# Fitting a minibinder to a retrotransposon gag domain

The starting design is a 72-residue minibinder that rests its second and third helices against a mostly helical face of its target, a retrotransposon gag domain-containing protein from Pentapetalae. All structures and binding outcomes here are computed predictions, not measurements.

Target: MFLEKFFPDSRTTAIRKDISGIRQLGGESLYEYWERFKKLCASCPHHQISERLLLQYFYEGMNNMERSMIDVASGGALGDMTPVEARHMIEKMASNSQ

Starting design: SEEEDAKELYEEFLEEVKKAKSSKELTEIYRKYLSEFMKAQAKTKDEDIKELISKYLQGMVEETKKAKRALQ

The two are predicted to dock like this:
């Protein structure tokens, strides 16, 4: 952990790429997608990606229907939401998708 | 019945959307009814009702977007 913070390795770089490119899979519920995203982020605790940017990547990977629900609630692309509000909305929607 | 309750809730949403005069009001209306529909969907054990509510959720997205465009 300490050494990874100062000397990032190829695993950290690879996980950061996986985070930035994450996409909801065909047939995957929003709950499953959110859980998979959280597991990916937890696998690299020192990814050095801000909460806002993490949520932006998650949002960009959502399927069109659920992304549109967030767009309407937020004024577009999470725009009017704080990171706390955005996480709360995503968690409510994910819980409801089970 | 749960079906009639969901339909009435959607009709209430549509009436509030018709009265809204700003994009901010439309967002507030959408958030209110989104919360109500998600609560109803979480409570029901009837899969046909869950599917009906999903269709209303999609309809609310479309109608709110349409109303916001009309105000521009």
């Amino acid at each position: 952990m300490f050494l990874e913070k100062f000397f990032p390795d190829s695993r950290t770089t690879a996980i950061r790429k996986d985070i930035s490119g994450i996409r909801q899979l065909g047939g995957e519920s929003l709950y499953e997608y959110w859980e998979r995203f959280k597991k990916l982020c937890a696998s690299c605790p020192h990814h050095q990606i801000s909460e806002r940017l993490l949520l932006q990547y998650f949002y960009e990977g959502m399927n069109n229907m659920e992304r549109s629900m967030i767009d309407v609630a937020s004024g577009g692309a999470l725009g009017d939401m704080t990171p706390v509000e955005a996480r709360h909305m995503i968690e409510k929607m994910a819980s409801n998708s089970q | 019945s749960e079906e009639e309750d969901a339909k009435e809730l959607y009709e209430e949403f549509l009436e509030e959307v018709k009265k809204a005069k700003s994009s901010k009001e439309l967002t507030e209306i959408y958030r209110k009814y989104l919360s109500e529909f998600m609560k109803a969907q979480a409570k029901t054990k009837d899969e046909d009702i869950k599917e009906l509510i999903s269709k209303y959720l999609q309809g609310m997205v479309e109608e709110t977007k349409k109303a916001k465009r009309a105000l521009q």

On binder helix 2, Thr27, Tyr30 and Arg31 gather around target Ala73. Further along, Leu34 meets target Met89, Met38 lies against target Lys92, Met93 and Asn96, and Gln41 hydrogen-bonds to that asparagine. From binder helix 3, Gln58, Val61, Thr64 and Lys65 cover target Met65, Ser68, Met69 and Val72.

## The middle of the interface

True or false: M38K, in helix 2, strengthens predicted binding to the target?

Result: False; predicted binding gets weaker. Lysine keeps methionine's contact with target Asn96 but trades target Lys92 and Met93 for Met69. Binder Leu34 also leaves target Met89, and Gln41 loses its hydrogen bond. A charged tip probably sits poorly among the target's methionines.

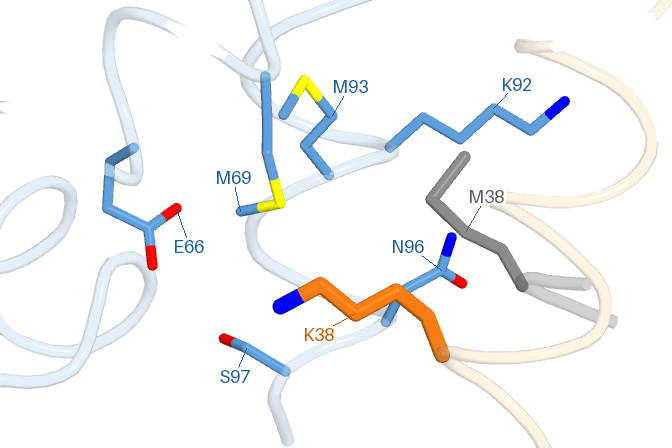
M38K, with the old side chain gray, the new one orange, and target residues including Met69, Lys92, Met93 and Asn96 blue. Each close-up shows one of several predicted models, with close polar atoms joined by dashes; the text counts only contacts that most of the models share.

True or false: with L34K and K65G, the binder is no longer expected to bind as well as the starting design?

Result: True; it is predicted to bind far less well. Leu34 and Lys65 originally touch target Met89 and Val72, respectively, but this variant cannot be placed reliably. Burying a charge or loosening helix 3 with glycine could each be responsible.

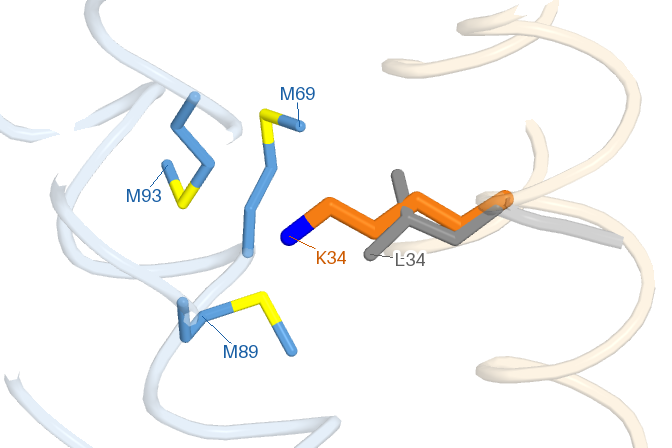
L34K near target Met69, Met89 and Met93, with the variant overlaid on the earlier pose.

How would V61Y, in helix 3, change the interaction with the target?

Result: It likely wouldn't change predicted binding. Valine touches target Ser68 and Met69, while tyrosine touches Ser68 and Val72. Helix 2 gains contact with target Met69 and Met93 but loses Met89, Lys92 and the hydrogen bond to Asn96, so the changes may cancel. The starting sequence remains the working design, the base for the next variant.

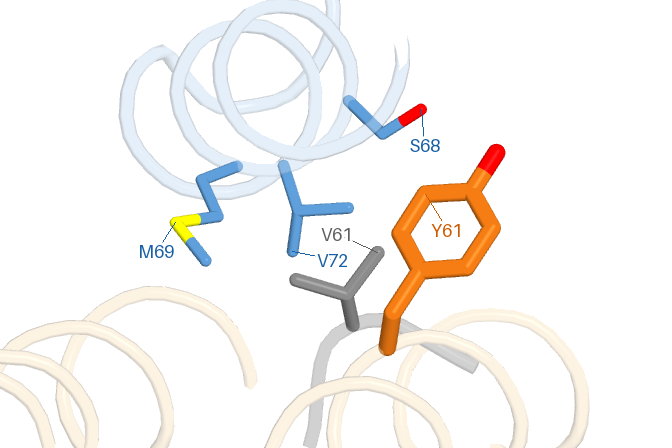
V61Y beside target Ser68, Met69 and Val72.

True or false: L34V, in helix 2, strengthens predicted binding?

Result: True; predicted binding improves, and the swap enters the working design. Valine gives up leucine's contact with target Met89 and only grazes Met69. Binder Tyr30 and Met38 now reach target Met69, Met38 leaves target Lys92, and binder Ser35 replaces Gln41 in hydrogen-bonding to target Asn96. The smaller side chain seems to let its neighbours settle into a better fit.

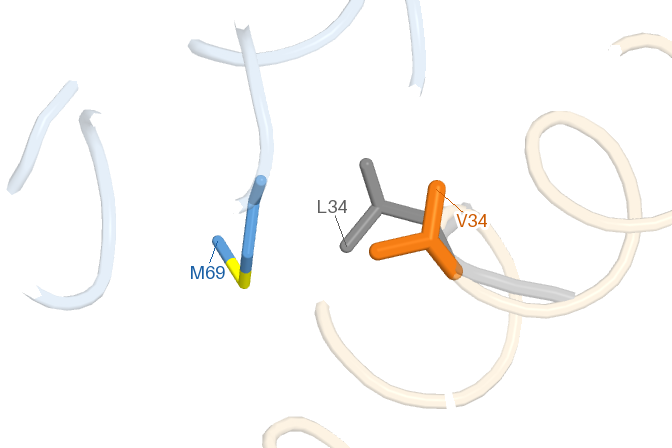
L34V near target Met69, with the old binder overlaid on the new pose.

## Around target Met69, Val72 and Ala73

True or false: with Y30S, in helix 2, predicted binding falls short of the working design's?

Result: True, by a wide margin. Tyrosine spans target Met69, Val72 and Ala73, whereas serine reaches only Val72. Binder Val34 and Met38 gain contact with target Met69 and Ser97, respectively, but this apparently cannot replace a broad ring over a nonpolar patch.

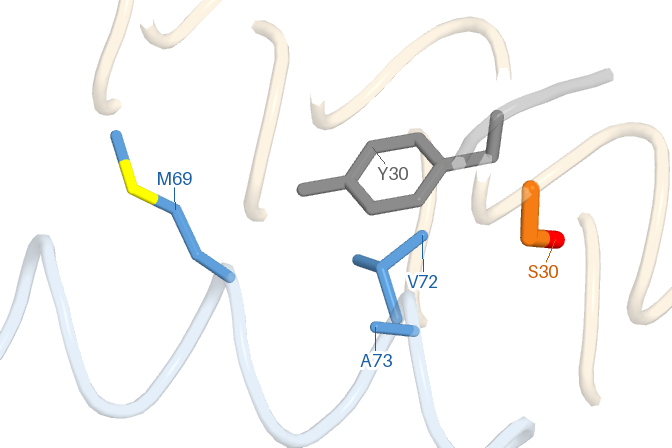
Y30S facing target Met69, Val72 and Ala73.

How would Y30I change the interaction?

Result: It would greatly weaken predicted binding. Like serine, isoleucine keeps only target Val72. Among other shifts, binder Met38 leaves target Met69 and Thr64 leaves target Val72. Being hydrophobic seems insufficient here without the ring's shape and reach.

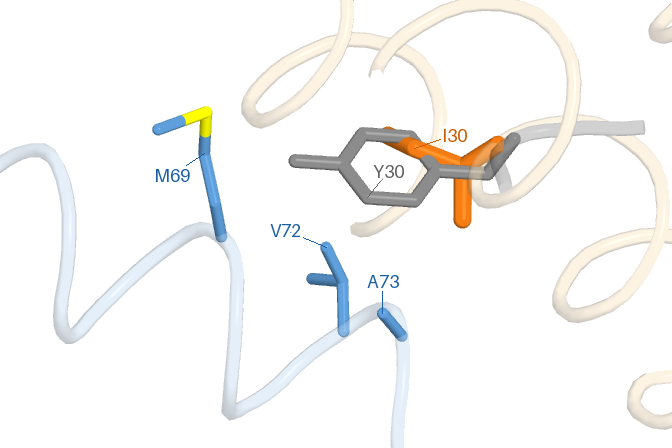
Y30I beside target Met69, Val72 and Ala73.

True or false: M38N tightens the modelled interaction?

Result: False; predicted binding gets much weaker. Met38 lies against target Met69, Met93 and Asn96, and with asparagine no dependable bound arrangement emerges. Together with the lysine variant, this suggests that the site prefers a nonpolar side chain.

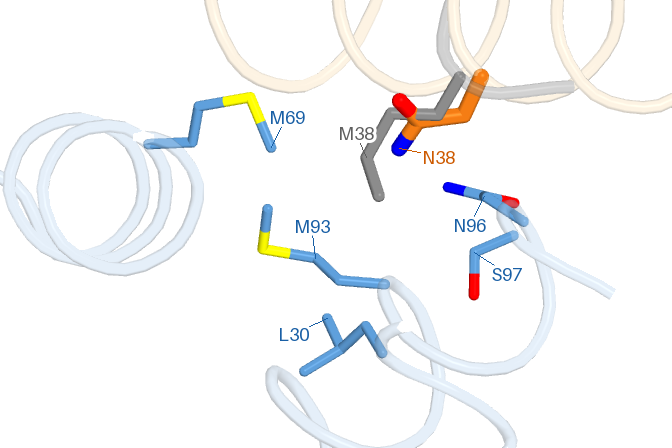
M38N among target Leu30, Met69, Met93 and Asn96, with the variant overlaid on the earlier pose.

True or false: with R31K, in helix 2, the binder is expected to bind less well than the working design?

Result: True; predicted binding drops sharply. Lysine still touches target Ala73 but loses arginine's hydrogen bond to its backbone, and binder Ala42 parts from target Ser97. New hydrogen bonds from binder Tyr30 and Lys68 to the target backbone do not compensate. Since the charge is unchanged, the reach and geometry of arginine's guanidinium group probably matter.

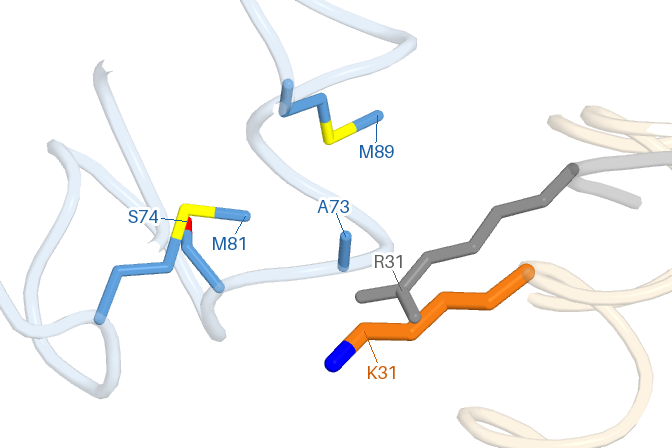
R31K near target Ala73, Ser74, Met81 and Met89.

How would V61L change the interaction?

Result: It would weaken predicted binding severely. Valine sits against target Ser68, Met69 and Val72 in the working design, while the leucine variant's placement is uncertain. Bulk alone is a poor explanation, because the larger tyrosine is tolerated in the starting design. Leucine's shape or the altered fit after L34V may matter.

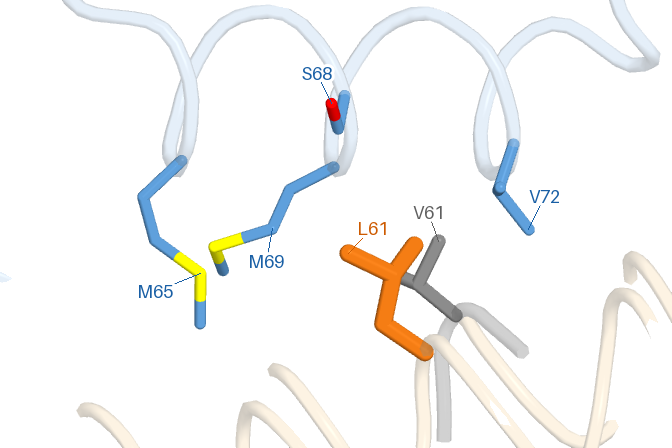
V61L beside target Met65, Ser68, Met69 and Val72.

## The flanks at target Asn96 and Met65

True or false: E36Q and K39R, both in helix 2, strengthen predicted binding?

Result: True; predicted binding improves, and both swaps join the working design. Where lysine simply touches target Asn96, Arg39 adds hydrogen bonding to it, including a backbone-to-backbone link. Binder position 36 has no lasting target contact before or after. Arginine looks the likelier contributor, but neither swap is tested alone.

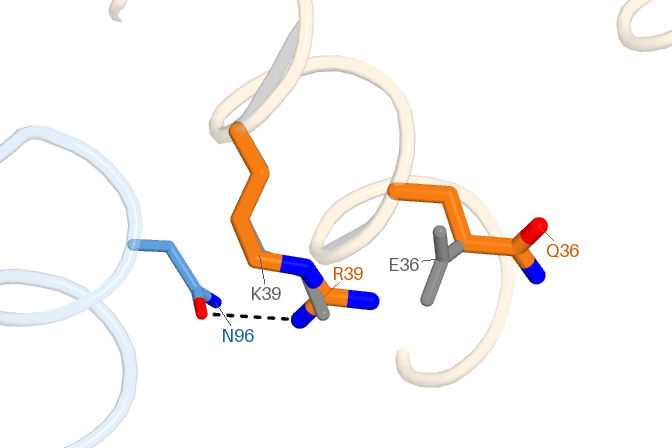
K39R and E36Q with target Asn96.

True or false: with Q58F, in helix 3, predicted binding falls below the working design's?

Result: True; it falls far below. Glutamine and phenylalanine both lie against target Met65, so the contacts do not explain the loss. A nearby methionine is no guarantee that an aromatic ring will help.

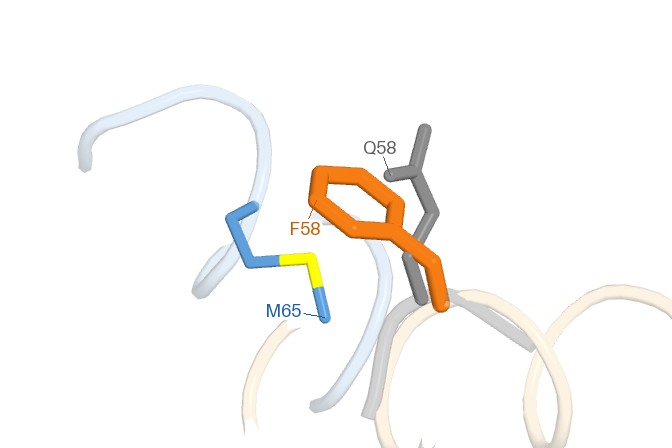
Q58F next to target Met65.

## Along the face of binder helix 2

How would Y30A change the interaction?

Result: It would make predicted binding much weaker. Alanine keeps target Val72 but loses Met69 and Ala73, just as serine and isoleucine do. Binder Val34 gains contact with target Met69, yet the missing ring again seems to count for more.

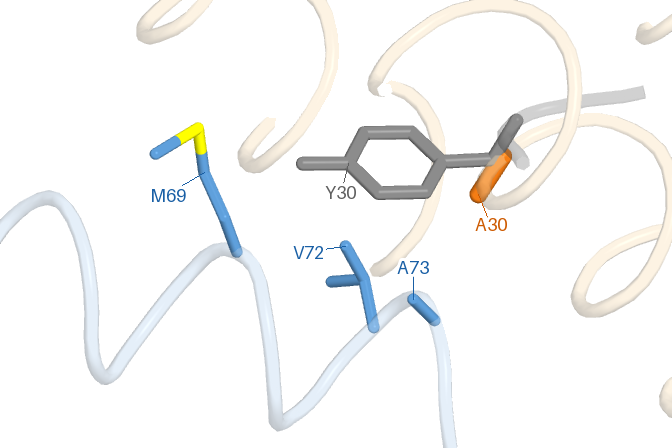
Y30A facing target Met69, Val72 and Ala73.

True or false: S35D strengthens predicted binding?

Result: False; predicted binding gets far weaker. Aspartate trades serine's hydrogen bond to target Asn96 for a salt bridge with target Lys92. Binder Arg39 also loses a hydrogen bond to Asn96, and Val61 leaves target Val72. Charged groups are costly to pull away from water, and the new pair is apparently worth less than the network it disrupts.

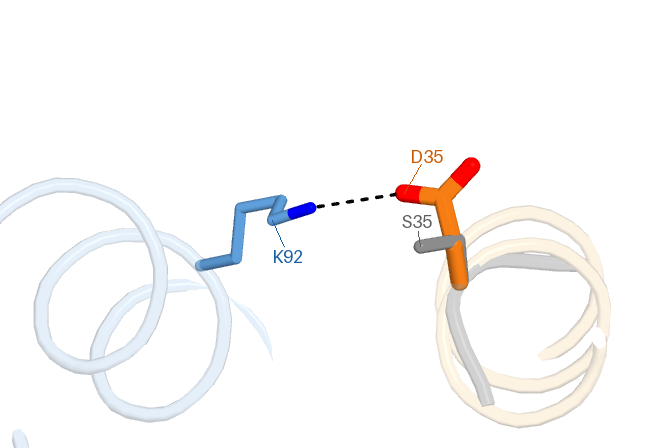
S35D with target Lys92, the old binder overlaid on the new pose.

True or false: with Y30F, the binder is no longer expected to bind as well as the working design?

Result: False; it is predicted to bind better, and the swap is kept. Phenylalanine covers target Met69, Val72 and Ala73 as tyrosine does, though binder Val61 slips off Val72. The contacts do not account for the gain, but a ring without a hydroxyl may be easier to bury on this nonpolar patch.

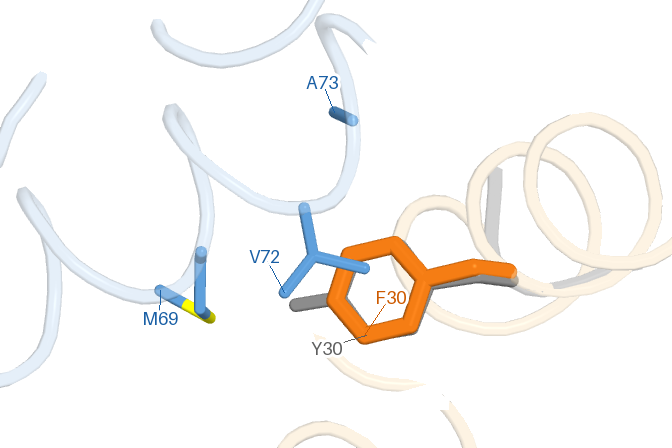
Y30F beside target Met69, Val72 and Ala73.

How would S35E together with M38L change the interaction?

Result: The pair would weaken predicted binding. Glutamate touches target Asn96 without serine's hydrogen bond. Leucine keeps methionine's contacts with target Met69, Met93 and Asn96, and binder Thr27 picks up target Ala73. The lost hydrogen bond is a plausible cause, echoing S35D, but leucine's share cannot be separated out.

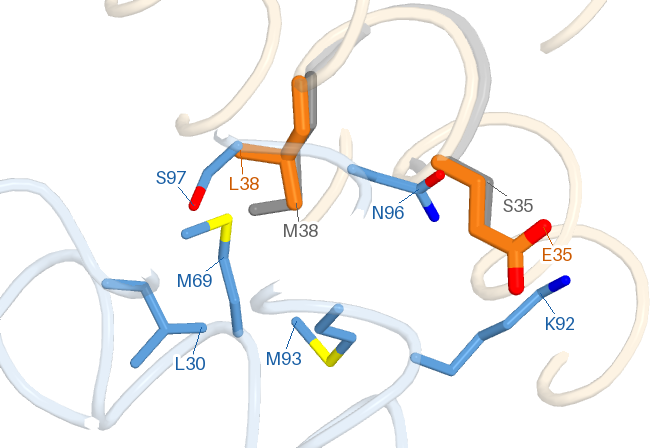
M38L and S35E near target Met69, Lys92, Met93 and Asn96.

True or false: A42G tightens the modelled interaction?

Result: False; predicted binding gets weaker. Alanine rests against target Ser97, whereas glycine only brushes Gln98, and binder Arg39 loses its close packing with target Asn96. Removing the methyl group probably costs both surface fit and helix stability.

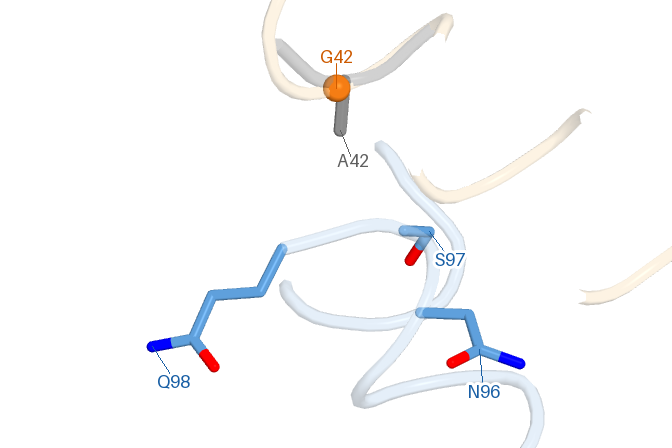
A42G near target Asn96, Ser97 and Gln98.

True or false: with R31V and R39M, predicted binding falls short of the working design's?

Result: True, and by a long way. Val31 hardly reaches target Ala73, Met39 merely touches target Asn96, and the hydrogen bonds of both arginines vanish. Binder Phe30 also leaves target Ala73 and Leu57 leaves target Met69, although binder Thr27 and Lys68 gain contacts. The lost hydrogen bonds probably matter, but the blame cannot be divided between the swaps.

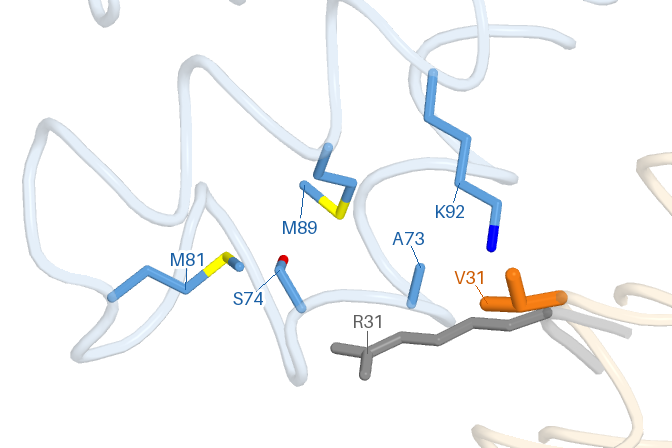
R31V near target Ala73, Ser74, Met81, Met89 and Lys92.

## The whole interface

The best design carries Y30F, L34V, E36Q and K39R. It is predicted to bind far better than the start, with a confidently modelled interface.

Final design: SEEEDAKELYEEFLEEVKKAKSSKELTEIFRKYVSQFMRAQAKTKDEDIKELISKYLQGMVEETKKAKRALQ

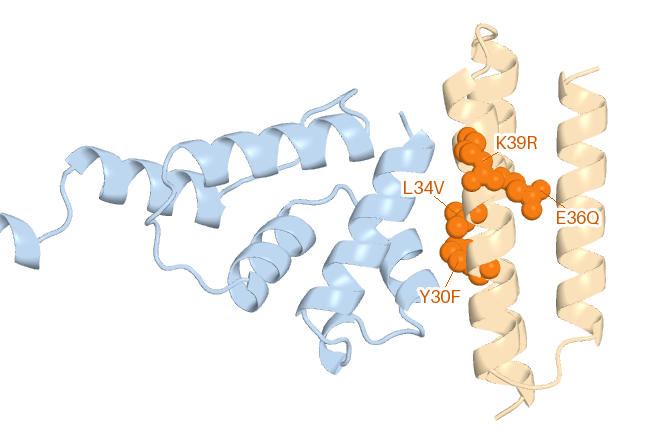
The final complex, with the target pale blue, the binder pale orange and the side chains that differ from the start as orange spheres.

What does this target want from a binder?

The predictions favor a nonpolar centre with hydrogen bonds at either end. In the centre, binder position 30 needs an aromatic ring over target Met69, Val72 and Ala73, with phenylalanine the best of those tried. A compact valine suits position 34, and methionine at 38 spans target Met69 and Met93.

At one end, the predictions favor binder Arg31 bonding to the backbone of target Ala73. At the other, they favor binder Ser35 and Arg39 bonding to target Asn96, with Ala42 against target Ser97, although Arg39's gain is seen only alongside Gln36. On binder helix 3, Gln58 and Val61 are worth keeping, while Leu57, Thr64 and Lys65 complete the cover of target Met69 and Val72.

The predictions argue against removing the binder's ring at 30, shortening the arginine at 31, and placing acidic residues at 35, polar or charged ones at 38, or glycine at 42. They also disfavor phenylalanine at 58 and leucine at 61, so extra hydrophobic bulk is no dependable route to a better fit.